Q: What is the starting design, and how does it sit on its target?

A: It is a nanobody against a LytTR family DNA-binding domain-containing protein from Imperialibacter.

Target: MDNFIFVKTGKSFVKIDSNDLVVIKGLGNYVQLQTTDCQKHTVYKSLKGVIEKLPDDFMRVHNSYIVNIRHIDKVEDNHVFIAGEKISVSSNYRQCLLERIEQHQL

Starting nanobody: QVQLVESGGGLVQAGGSLRLSCAASGSISSLIPMGWYRQAPGKERELVAAIILDNGATYYADSVKGRFTISRDNAKNTVYLQMNSLKPEDTAVYYCAAYDEEIREQYWGQGTQVTVSS

The predicted pose of the binder on its target:
Amino acid sequence: MDNFIFVKTGKSFVKIDSNDLVVIKGLGNYVQLQTTDCQKHTVYKSLKGVIEKLPDDFMRVHNSYIVNIRHIDKVEDNHVFIAGEKISVSSNYRQCLLERIEQHQL
Amino acid sequence: QVQLVESGGGLVQAGGSLRLSCAASGSISSLIPMGWYRQAPGKERELVAAIILDNGATYYADSVKGRFTISRDNAKNTVYLQMNSLKPEDTAVYYCAAYDEEIREQYWGQGTQVTVSS
Repeated sequence: MDNFIFVKTGKSFVKIDSNDLVVIKGLGNYVQLQTTDCQKHTVYKSLKGVIEKLPDDFMRVHNSYIVNIRHIDKVEDNHVFIAGEKISVSSNYRQCLLERIEQHQL
Repeated sequence: QVQLVESGGGLVQAGGSLRLSCAASGSISSLIPMGWYRQAPGKERELVAAIILDNGATYYADSVKGRFTISRDNAKNTVYLQMNSLKPEDTAVYYCAAYDEEIREQYWGQGTQVTVSS
């Protein structure tokens, strides 16, 4: 469980604090990391491979999406609203998401 | 609406070199990863090399590191694979691949045969 990661950008490695990761989107054999500064980083990794390196604030909500729960704006009608996106929560992820929301419910 | 056309395959002696080319055409503005996979008879298709078109980051399979180099020519939307120090184990059909971020589809070329004789 890492509080930070490095991603390749050209000839460089860019350090990213995990708190700055918002959404991770599957792109075939790649993932795209979206950060709070609206930058996108495409990496050769699976969603499973990425989430194993991240804190438990990151949850799979769809076969093609991981979200950072710290950045969720709302959840409504089995959709997560995050970073201006509306992401459908697949049925097999709904219970886990609801249990996590309940842990933080007033 | 993306076509990938490979060229440069063929027969070469062990220790030799080949350069593969893959030209992308059509609606290509949303292609982000592009690269090469290979498939030997009876084996699964495996990544050989990839380049992330928006920032130039490259990835290689361990079996080809130091011998193969992926590069691109932005003027023609062409990706190249320079294959040096070829071994018989490199014999396979090589496929160009690209992924379109917007429509979320993988595109494949038809493949080009590379045969390395000892």

Numbering runs sequentially along each chain, not by an antibody scheme. The structures and binding changes all come from a computational model's assessment of predicted interfaces, not from measurement.

The nanobody covers several target strands and adjoining loops. CDR2 lies along the target's K8, T9 and G10 and against its Y30, T42 and Y44. CDR1 touches the target's Y30 and T42, while framework residues meet its N29 and Y44. CDR3 reaches the target's K25, L27, G28, Q32 and K40. This design is the current lead as the rounds begin.

Q: True or false: with I32T and N55G, the nanobody is predicted to bind less well than the current lead.

A: True, far less well. In the lead, I32 rests against the target's T42, and N55 touches its T9 and makes a backbone hydrogen bond with its G10. The variant has no reliable pose. Lost nonpolar surface or a floppier CDR2 could be responsible.

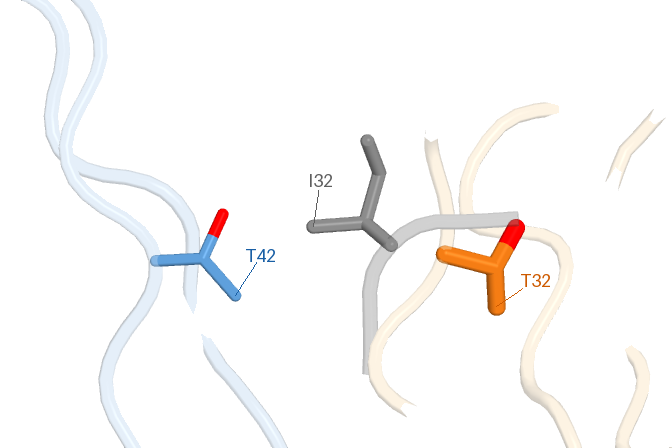
I32T beside the target's T42, laid onto the earlier pose, with the old side chain gray, the new one orange and target residues blue. In every panel, a dashed line is a polar contact in that particular model; the description keeps to bonds found in a majority of the models.

Q: Should the I32N and G56V variant bind worse than the current lead?

A: Yes, it is predicted to be much worse. Asparagine puts a polar amide where isoleucine meets the target's T42. G56 only grazes the target's G10, but glycine allows backbone angles that valine resists, so the turn may suffer. No dependable pose emerges to distinguish these explanations.

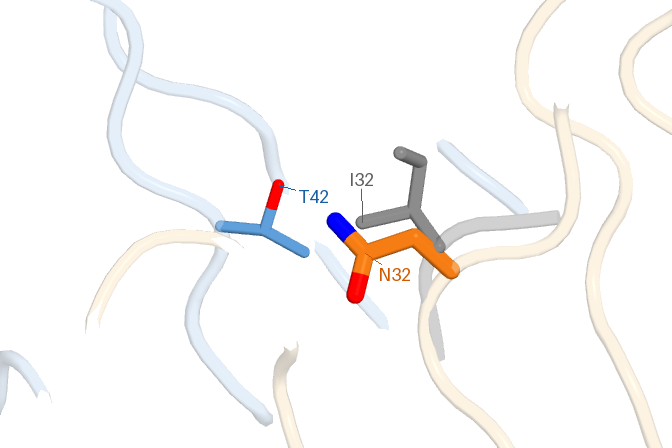
I32N laid onto the earlier pose, with the target's T42.

Q: Characterise the predicted binding outcome of G56Y with Y59L.

A: Severely impaired binding. The binder's Y59 lies against the target's Y44, and leucine offers a smaller, nonaromatic surface. Tyrosine at 56 adds bulk near the target's G10. The model cannot place this variant with confidence, so either effect is conjecture.

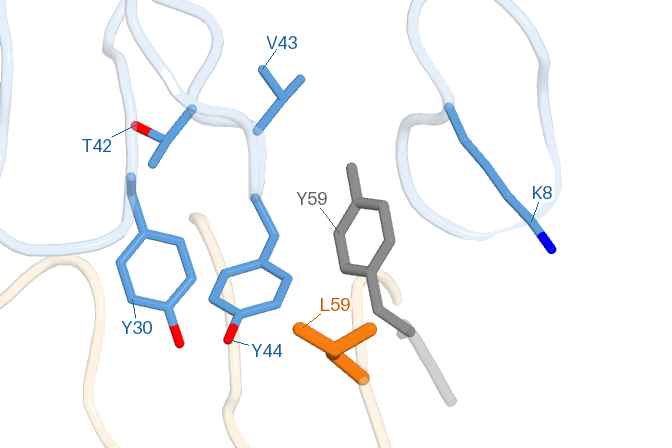
Y59L with the target's K8, Y30, T42, V43 and Y44.

Q: Does the P33G and E101I variant retain less predicted affinity than the current lead?

A: No, it holds far more and becomes the current lead. P33 presses against the target's Y30, whereas glycine hardly reaches it. Isoleucine at 101 keeps contact with the target's L27 but gives up a hydrogen bond to its Q32 and a salt bridge to its K40.

Neighbours shift too: the binder's Y99 gains the target's Y30, I32 moves from the target's T42 to its L27, and A50 from its Y30 to its Y44. Removing proline may let the surfaces settle together, and isoleucine suits a leucine neighbour, but neither substitution can be credited alone.

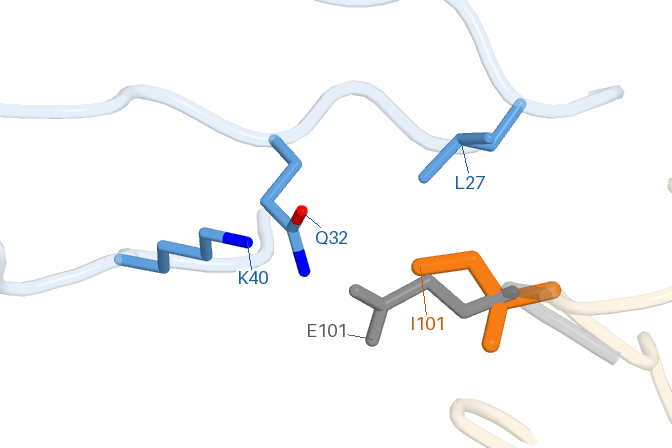
E101I with the target's L27, Q32 and K40.

Q: What is expected to happen to binding with I52L and G56T?

A: It likely falls steeply. The binder's I52 sits against the target's Y30 and T42, a fit that may depend on branching as well as hydrophobicity. Threonine also restricts the turn near the target's G10. The new contacts are unknown because the pose is uncertain.

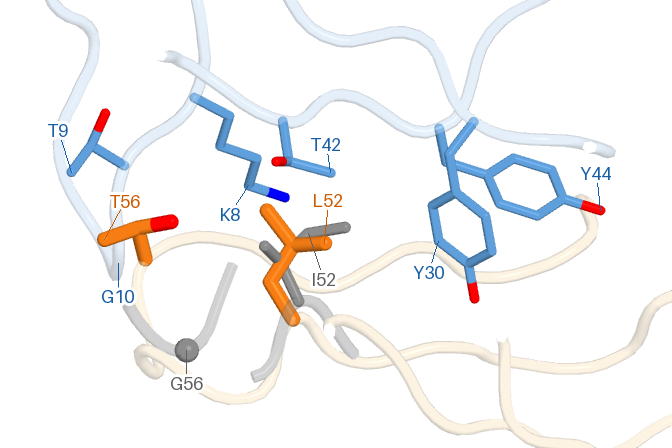
I52L and G56T laid onto the earlier pose, with the target's G10, Y30 and T42.

Q: True or false: T58Q with Y59E leaves predicted binding below that of the current lead.

A: True, it binds less well. Position 58 loses its backbone hydrogen bond to the target's K8. Glutamate at 59 still touches the target's Y44, though a charged group is probably a poorer partner for that ring. The binder's Y37 also loses its hydrogen bond to the target's N29, and gains elsewhere, including a backbone bond from M34 to the target's Y30, apparently do not compensate.

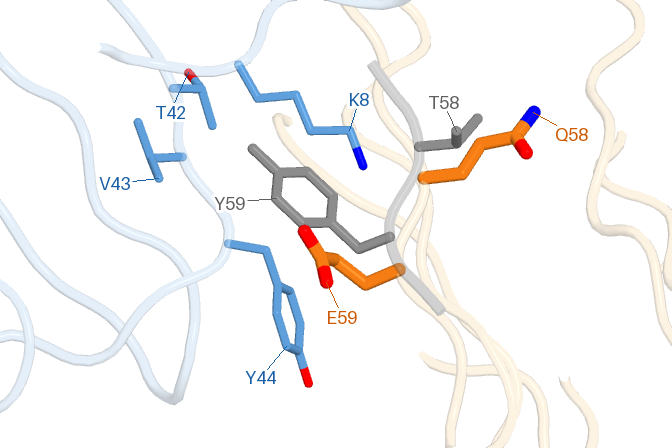
Y59E and T58Q with the target's K8, T42, V43 and Y44.

Q: Should N55Y with Y59D bind worse than the current lead?

A: Yes, far worse by prediction, with no trustworthy pose. A large ring replaces the compact asparagine beside the target's T9 and G10, and a short acid replaces the ring against its Y44. Crowding at one site and lost packing at the other are both plausible.

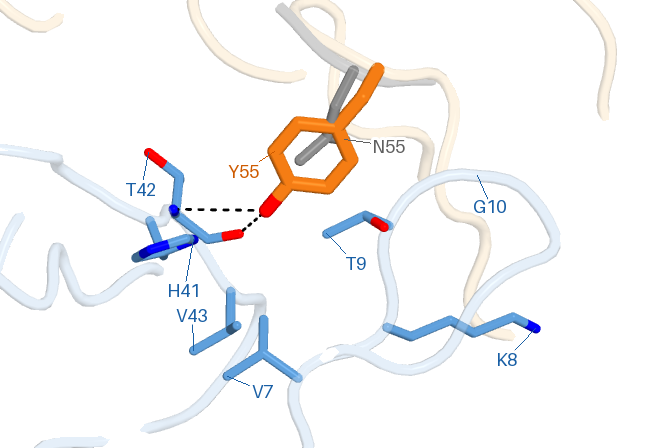
N55Y with the target's K8, T9, G10 and nearby residues.

Q: Characterise the computed outcome of A57Q with Y59G.

A: Greatly impaired binding. The binder's A57 fits against the target's K8, where glutamine may be too long, and glycine at 59 leaves no side chain to meet the target's Y44. The model finds no convincing arrangement for the pair.

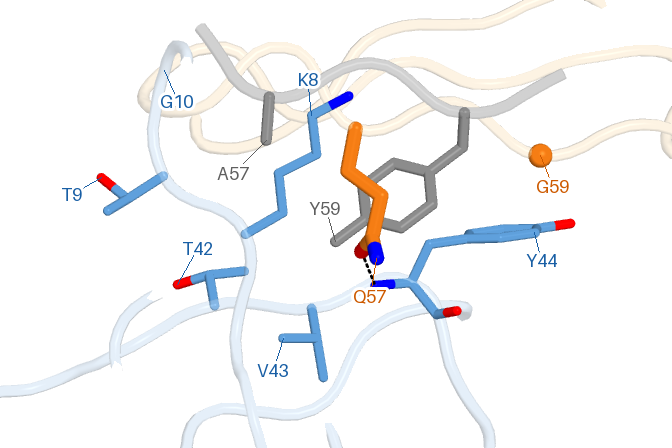
A57Q and Y59G with the target's K8, Y44 and their neighbours.

Q: Does the Y59V and Y99E variant retain less predicted affinity than the current lead?

A: Yes, much less. In the lead, Y99 lies across the target's L27, G28 and Y30 and hydrogen-bonds to the G28 backbone. Glutamate would bring charge to that largely nonpolar patch, while valine at 59 would cover less of the target's Y44. These are inferences, since the variant's placement is unresolved.

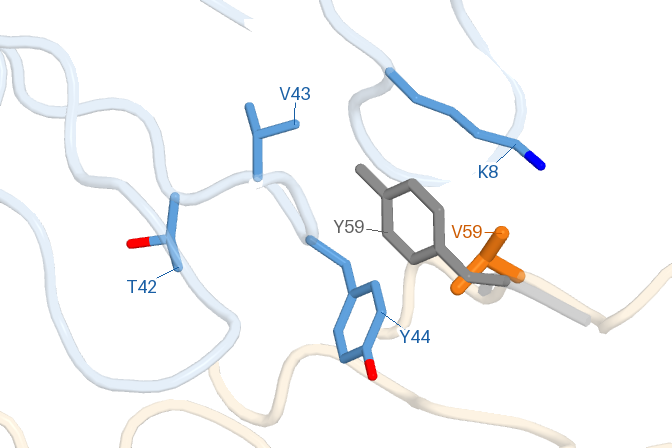
Y59V laid onto the earlier pose, with the target's K8, T42, V43 and Y44.

Q: What does the model expect of binding with I32E and R104Y?

A: It likely drops sharply. I32 now rests on the target's L27, an unpromising neighbour for an acid. Tyrosine at 104 removes a positive charge near the target's K25, but also the arginine that hydrogen-bonds to its G26 backbone. Without a credible pose, the two cannot be weighed.

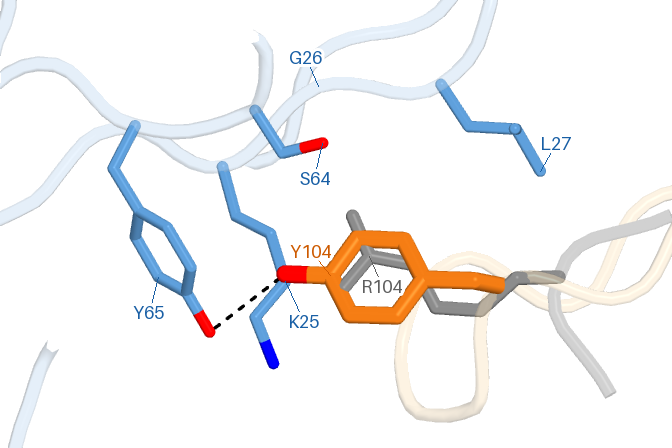
R104Y with the target's K25, G26, L27, S64 and Y65.

Q: True or false: with I101E and R104E, the nanobody is predicted to bind less well than the current lead.

A: False; it binds better, and this variant becomes the current lead. R104 holds a like charge near the target's K25, whereas glutamate forms a salt bridge with that lysine and touches the target's L27, though the bond to the G26 backbone goes. Position 101 returns to glutamate, trading contact with the target's L27 for a hydrogen bond to its Q32. The binder's Y59 also gains the target's V43. Turning repulsion into attraction is a likely explanation, although the substitutions come together.

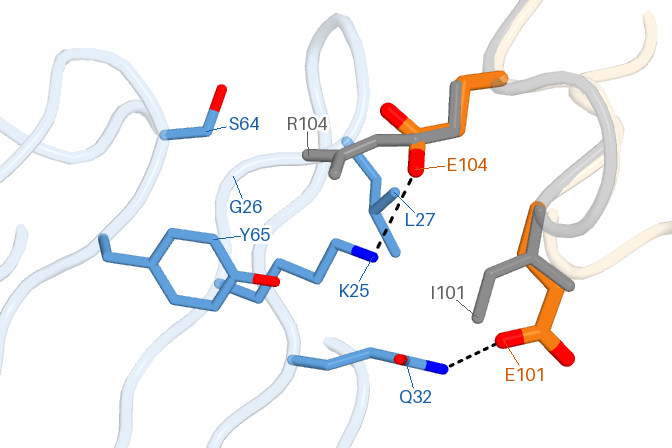
R104E and I101E with the target's K25, L27, Q32 and nearby residues.

Q: Should A57S with Y99V bind worse than the current lead?

A: Yes, the prediction is much worse. Valine at 99 still touches the target's L27 and Y30 but loses its G28, hydrogen bond included. Serine at 57 stays against the target's K8 and bonds to its G10 backbone, while the binder's N55 loses its own bond there. That exchange and a regained salt bridge from E101 to the target's K40 seem insufficient to offset the losses.

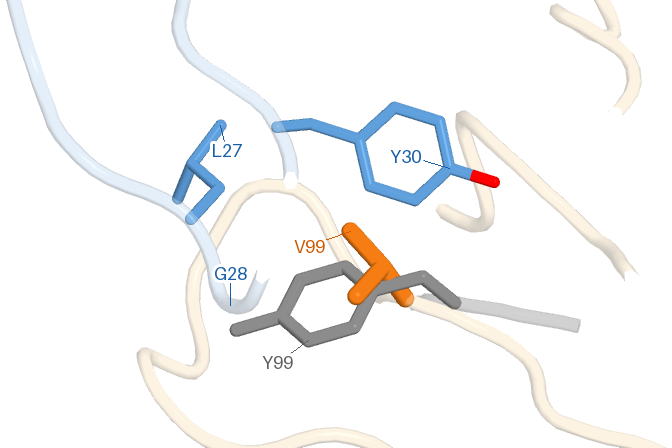
Y99V with the target's L27, G28 and Y30.

Q: Characterise the predicted outcome of T58I with Y59I.

A: Impaired binding. The lead's Y59 spans the target's K8, V43 and Y44, but isoleucine reaches only Y44. Position 58 loses its backbone hydrogen bond to the target's K8, and the binder's A50 parts from Y44. Hydrophobicity alone appears not to replace the ring's reach.

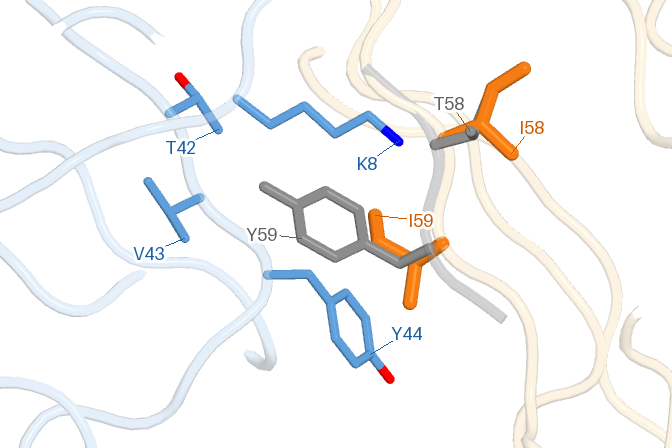
Y59I and T58I with the target's K8, T42, V43 and Y44.

Q: Does the I52M and Y99F variant retain less modelled affinity than the current lead?

A: Yes, far less. Methionine still meets the target's Y30 and T42, and phenylalanine still covers its L27, G28 and Y30. The visible loss is the hydrogen bond to the G28 backbone, presumably made by tyrosine's hydroxyl. Methionine's flexibility may also cost something, but the contacts do not fully explain so large a drop.

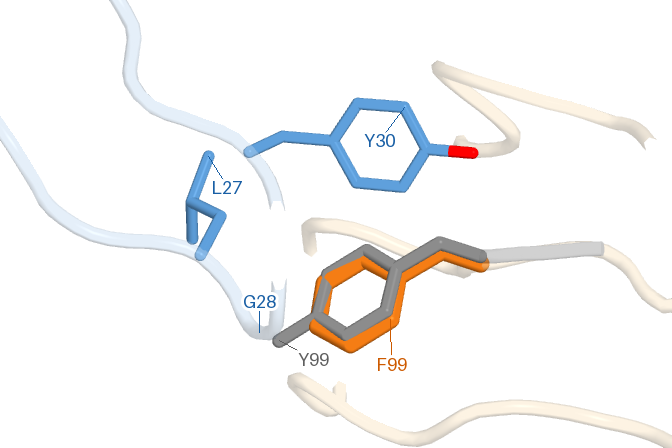
Y99F with the target's L27, G28 and Y30.

Q: What is predicted to happen to binding with A57D and I103T?

A: It likely goes down a long way. Neither residue at 103 touches the target steadily. Aspartate at 57 keeps the target's K8, adds its T9 and bonds to its G10 backbone, but the binder's N55 and T58 lose their backbone bonds to G10 and K8. As with serine, a polar group here seems to displace existing bonds, though an indirect effect from 103 remains possible.

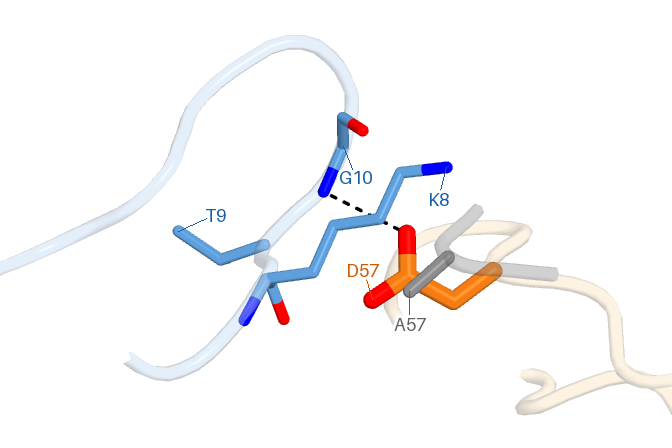
A57D with the target's K8, T9 and G10.

Q: True or false: N55D with E101V weakens predicted binding relative to the current lead.

A: True, it binds less well. Aspartate at 55 lies against the target's T9 and G10 without asparagine's backbone hydrogen bond. Valine at 101 exchanges the bond to the target's Q32 for contact with its L27. Both lost bonds may contribute, although an earlier lead tolerates isoleucine at 101.

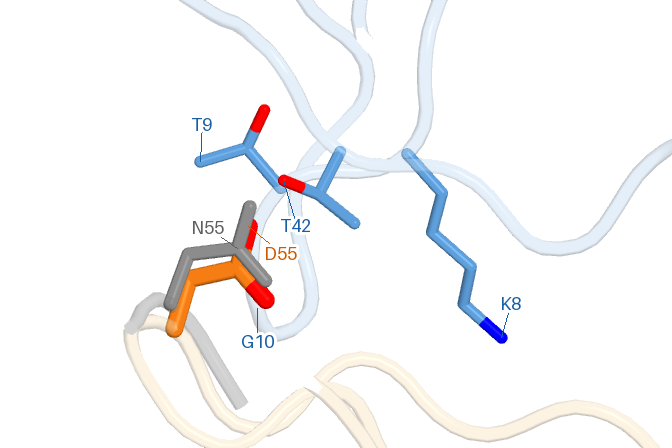
N55D with the target's K8, T9, G10 and T42.

Q: Should G33F with Y99V bind worse than the current lead?

A: Yes, it is expected to be far worse. Phenylalanine may crowd the target's Y30, which G33 just brushes, and valine removes the ring and hydroxyl that serve the target's L27, G28 and Y30. No pose is secure enough to confirm this.

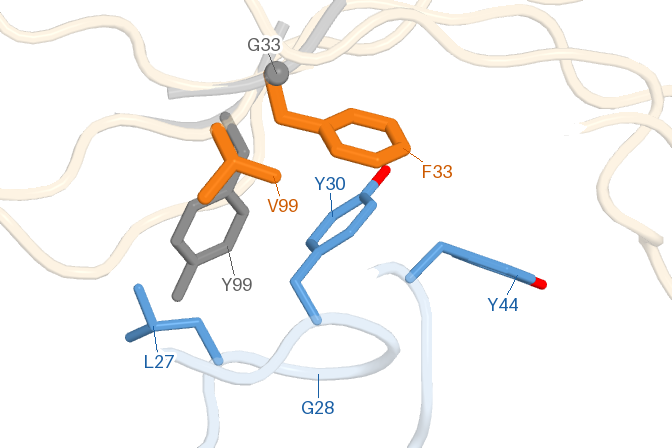
Y99V and G33F with the target's L27, G28, Y30 and Y44.

Q: Characterise the modelled outcome of G33R with I52A.

A: Heavily impaired binding, with no well-defined pose. Arginine brings bulk and charge beside the target's Y30, while alanine strips away most of the side chain that meets its Y30 and T42. Either could upset the fit around that tyrosine.

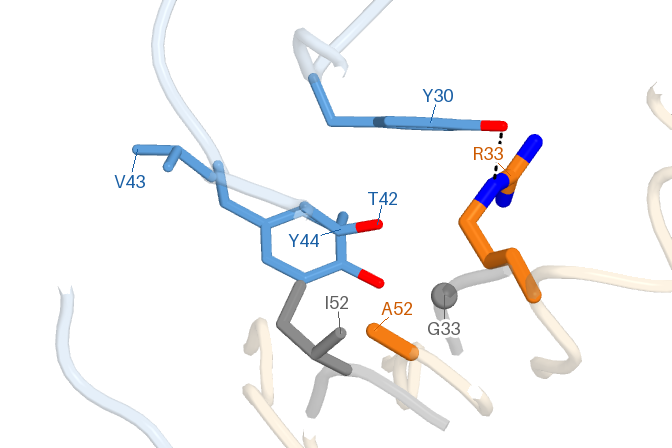
I52A and G33R with the target's Y30, T42, V43 and Y44.

Q: Does the G33P and I52L variant retain less predicted affinity than the current lead?

A: Yes, much less, and it sits differently. Position 33 moves from the target's Y30 to its L27 and G28, and position 52 leaves the target's Y30 and T42 for its S64 and Y65. The starting design holds the original site with proline, so proline alone is unlikely to explain the move.

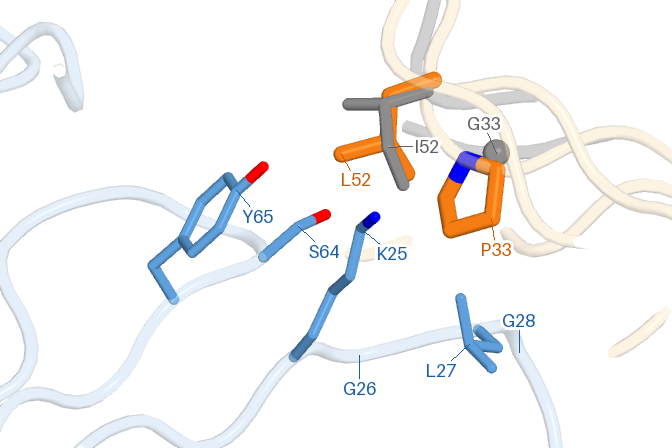
I52L and G33P with the target's L27, G28, S64 and Y65, the old binder laid onto the new pose.

Q: Which design is best overall?

A: The one from round 11, which has a confidently modelled interface and is predicted to bind far better than the start. Since position 101 reverts, it differs only by P33G and R104E.

Final nanobody: QVQLVESGGGLVQAGGSLRLSCAASGSISSLIGMGWYRQAPGKERELVAAIILDNGATYYADSVKGRFTISRDNAKNTVYLQMNSLKPEDTAVYYCAAYDEEIEEQYWGQGTQVTVSS

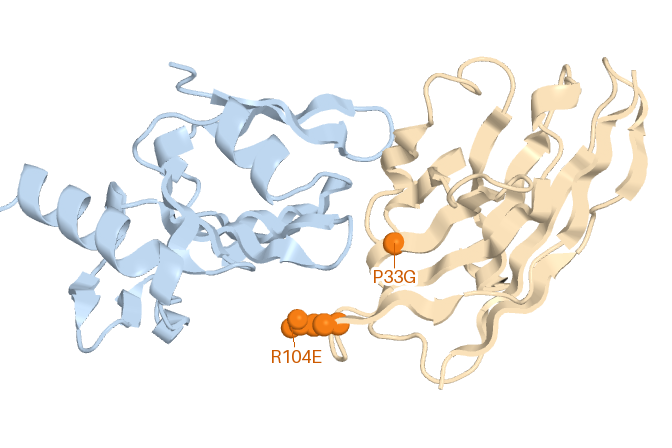
The final complex, target pale blue and binder pale orange, with side chains that differ from the start as orange spheres.

Q: What does this target want from a binder?

A: The substitutions all come in pairs, so single-position preferences are inferred. The predictions favor tyrosine at binder position 99, covering the target's L27, G28 and Y30 and bonding to the G28 backbone, and tyrosine at 59, spanning its K8, V43 and Y44. Around the target's Y30, they favor isoleucine at 32 and 52 and glycine at 33. Along its K8 to G10 stretch, they favor N55, G56, A57 and T58, preserving the backbone hydrogen bonds. They also favor glutamate at 104, opposite the target's K25, while 101 accepts glutamate or isoleucine.

The predictions argue against positive charge near the target's K25, bulk at binder positions 33 and 55 to 57, polar groups at 32 and 57, and replacing either tyrosine or I52, even with a close chemical relative.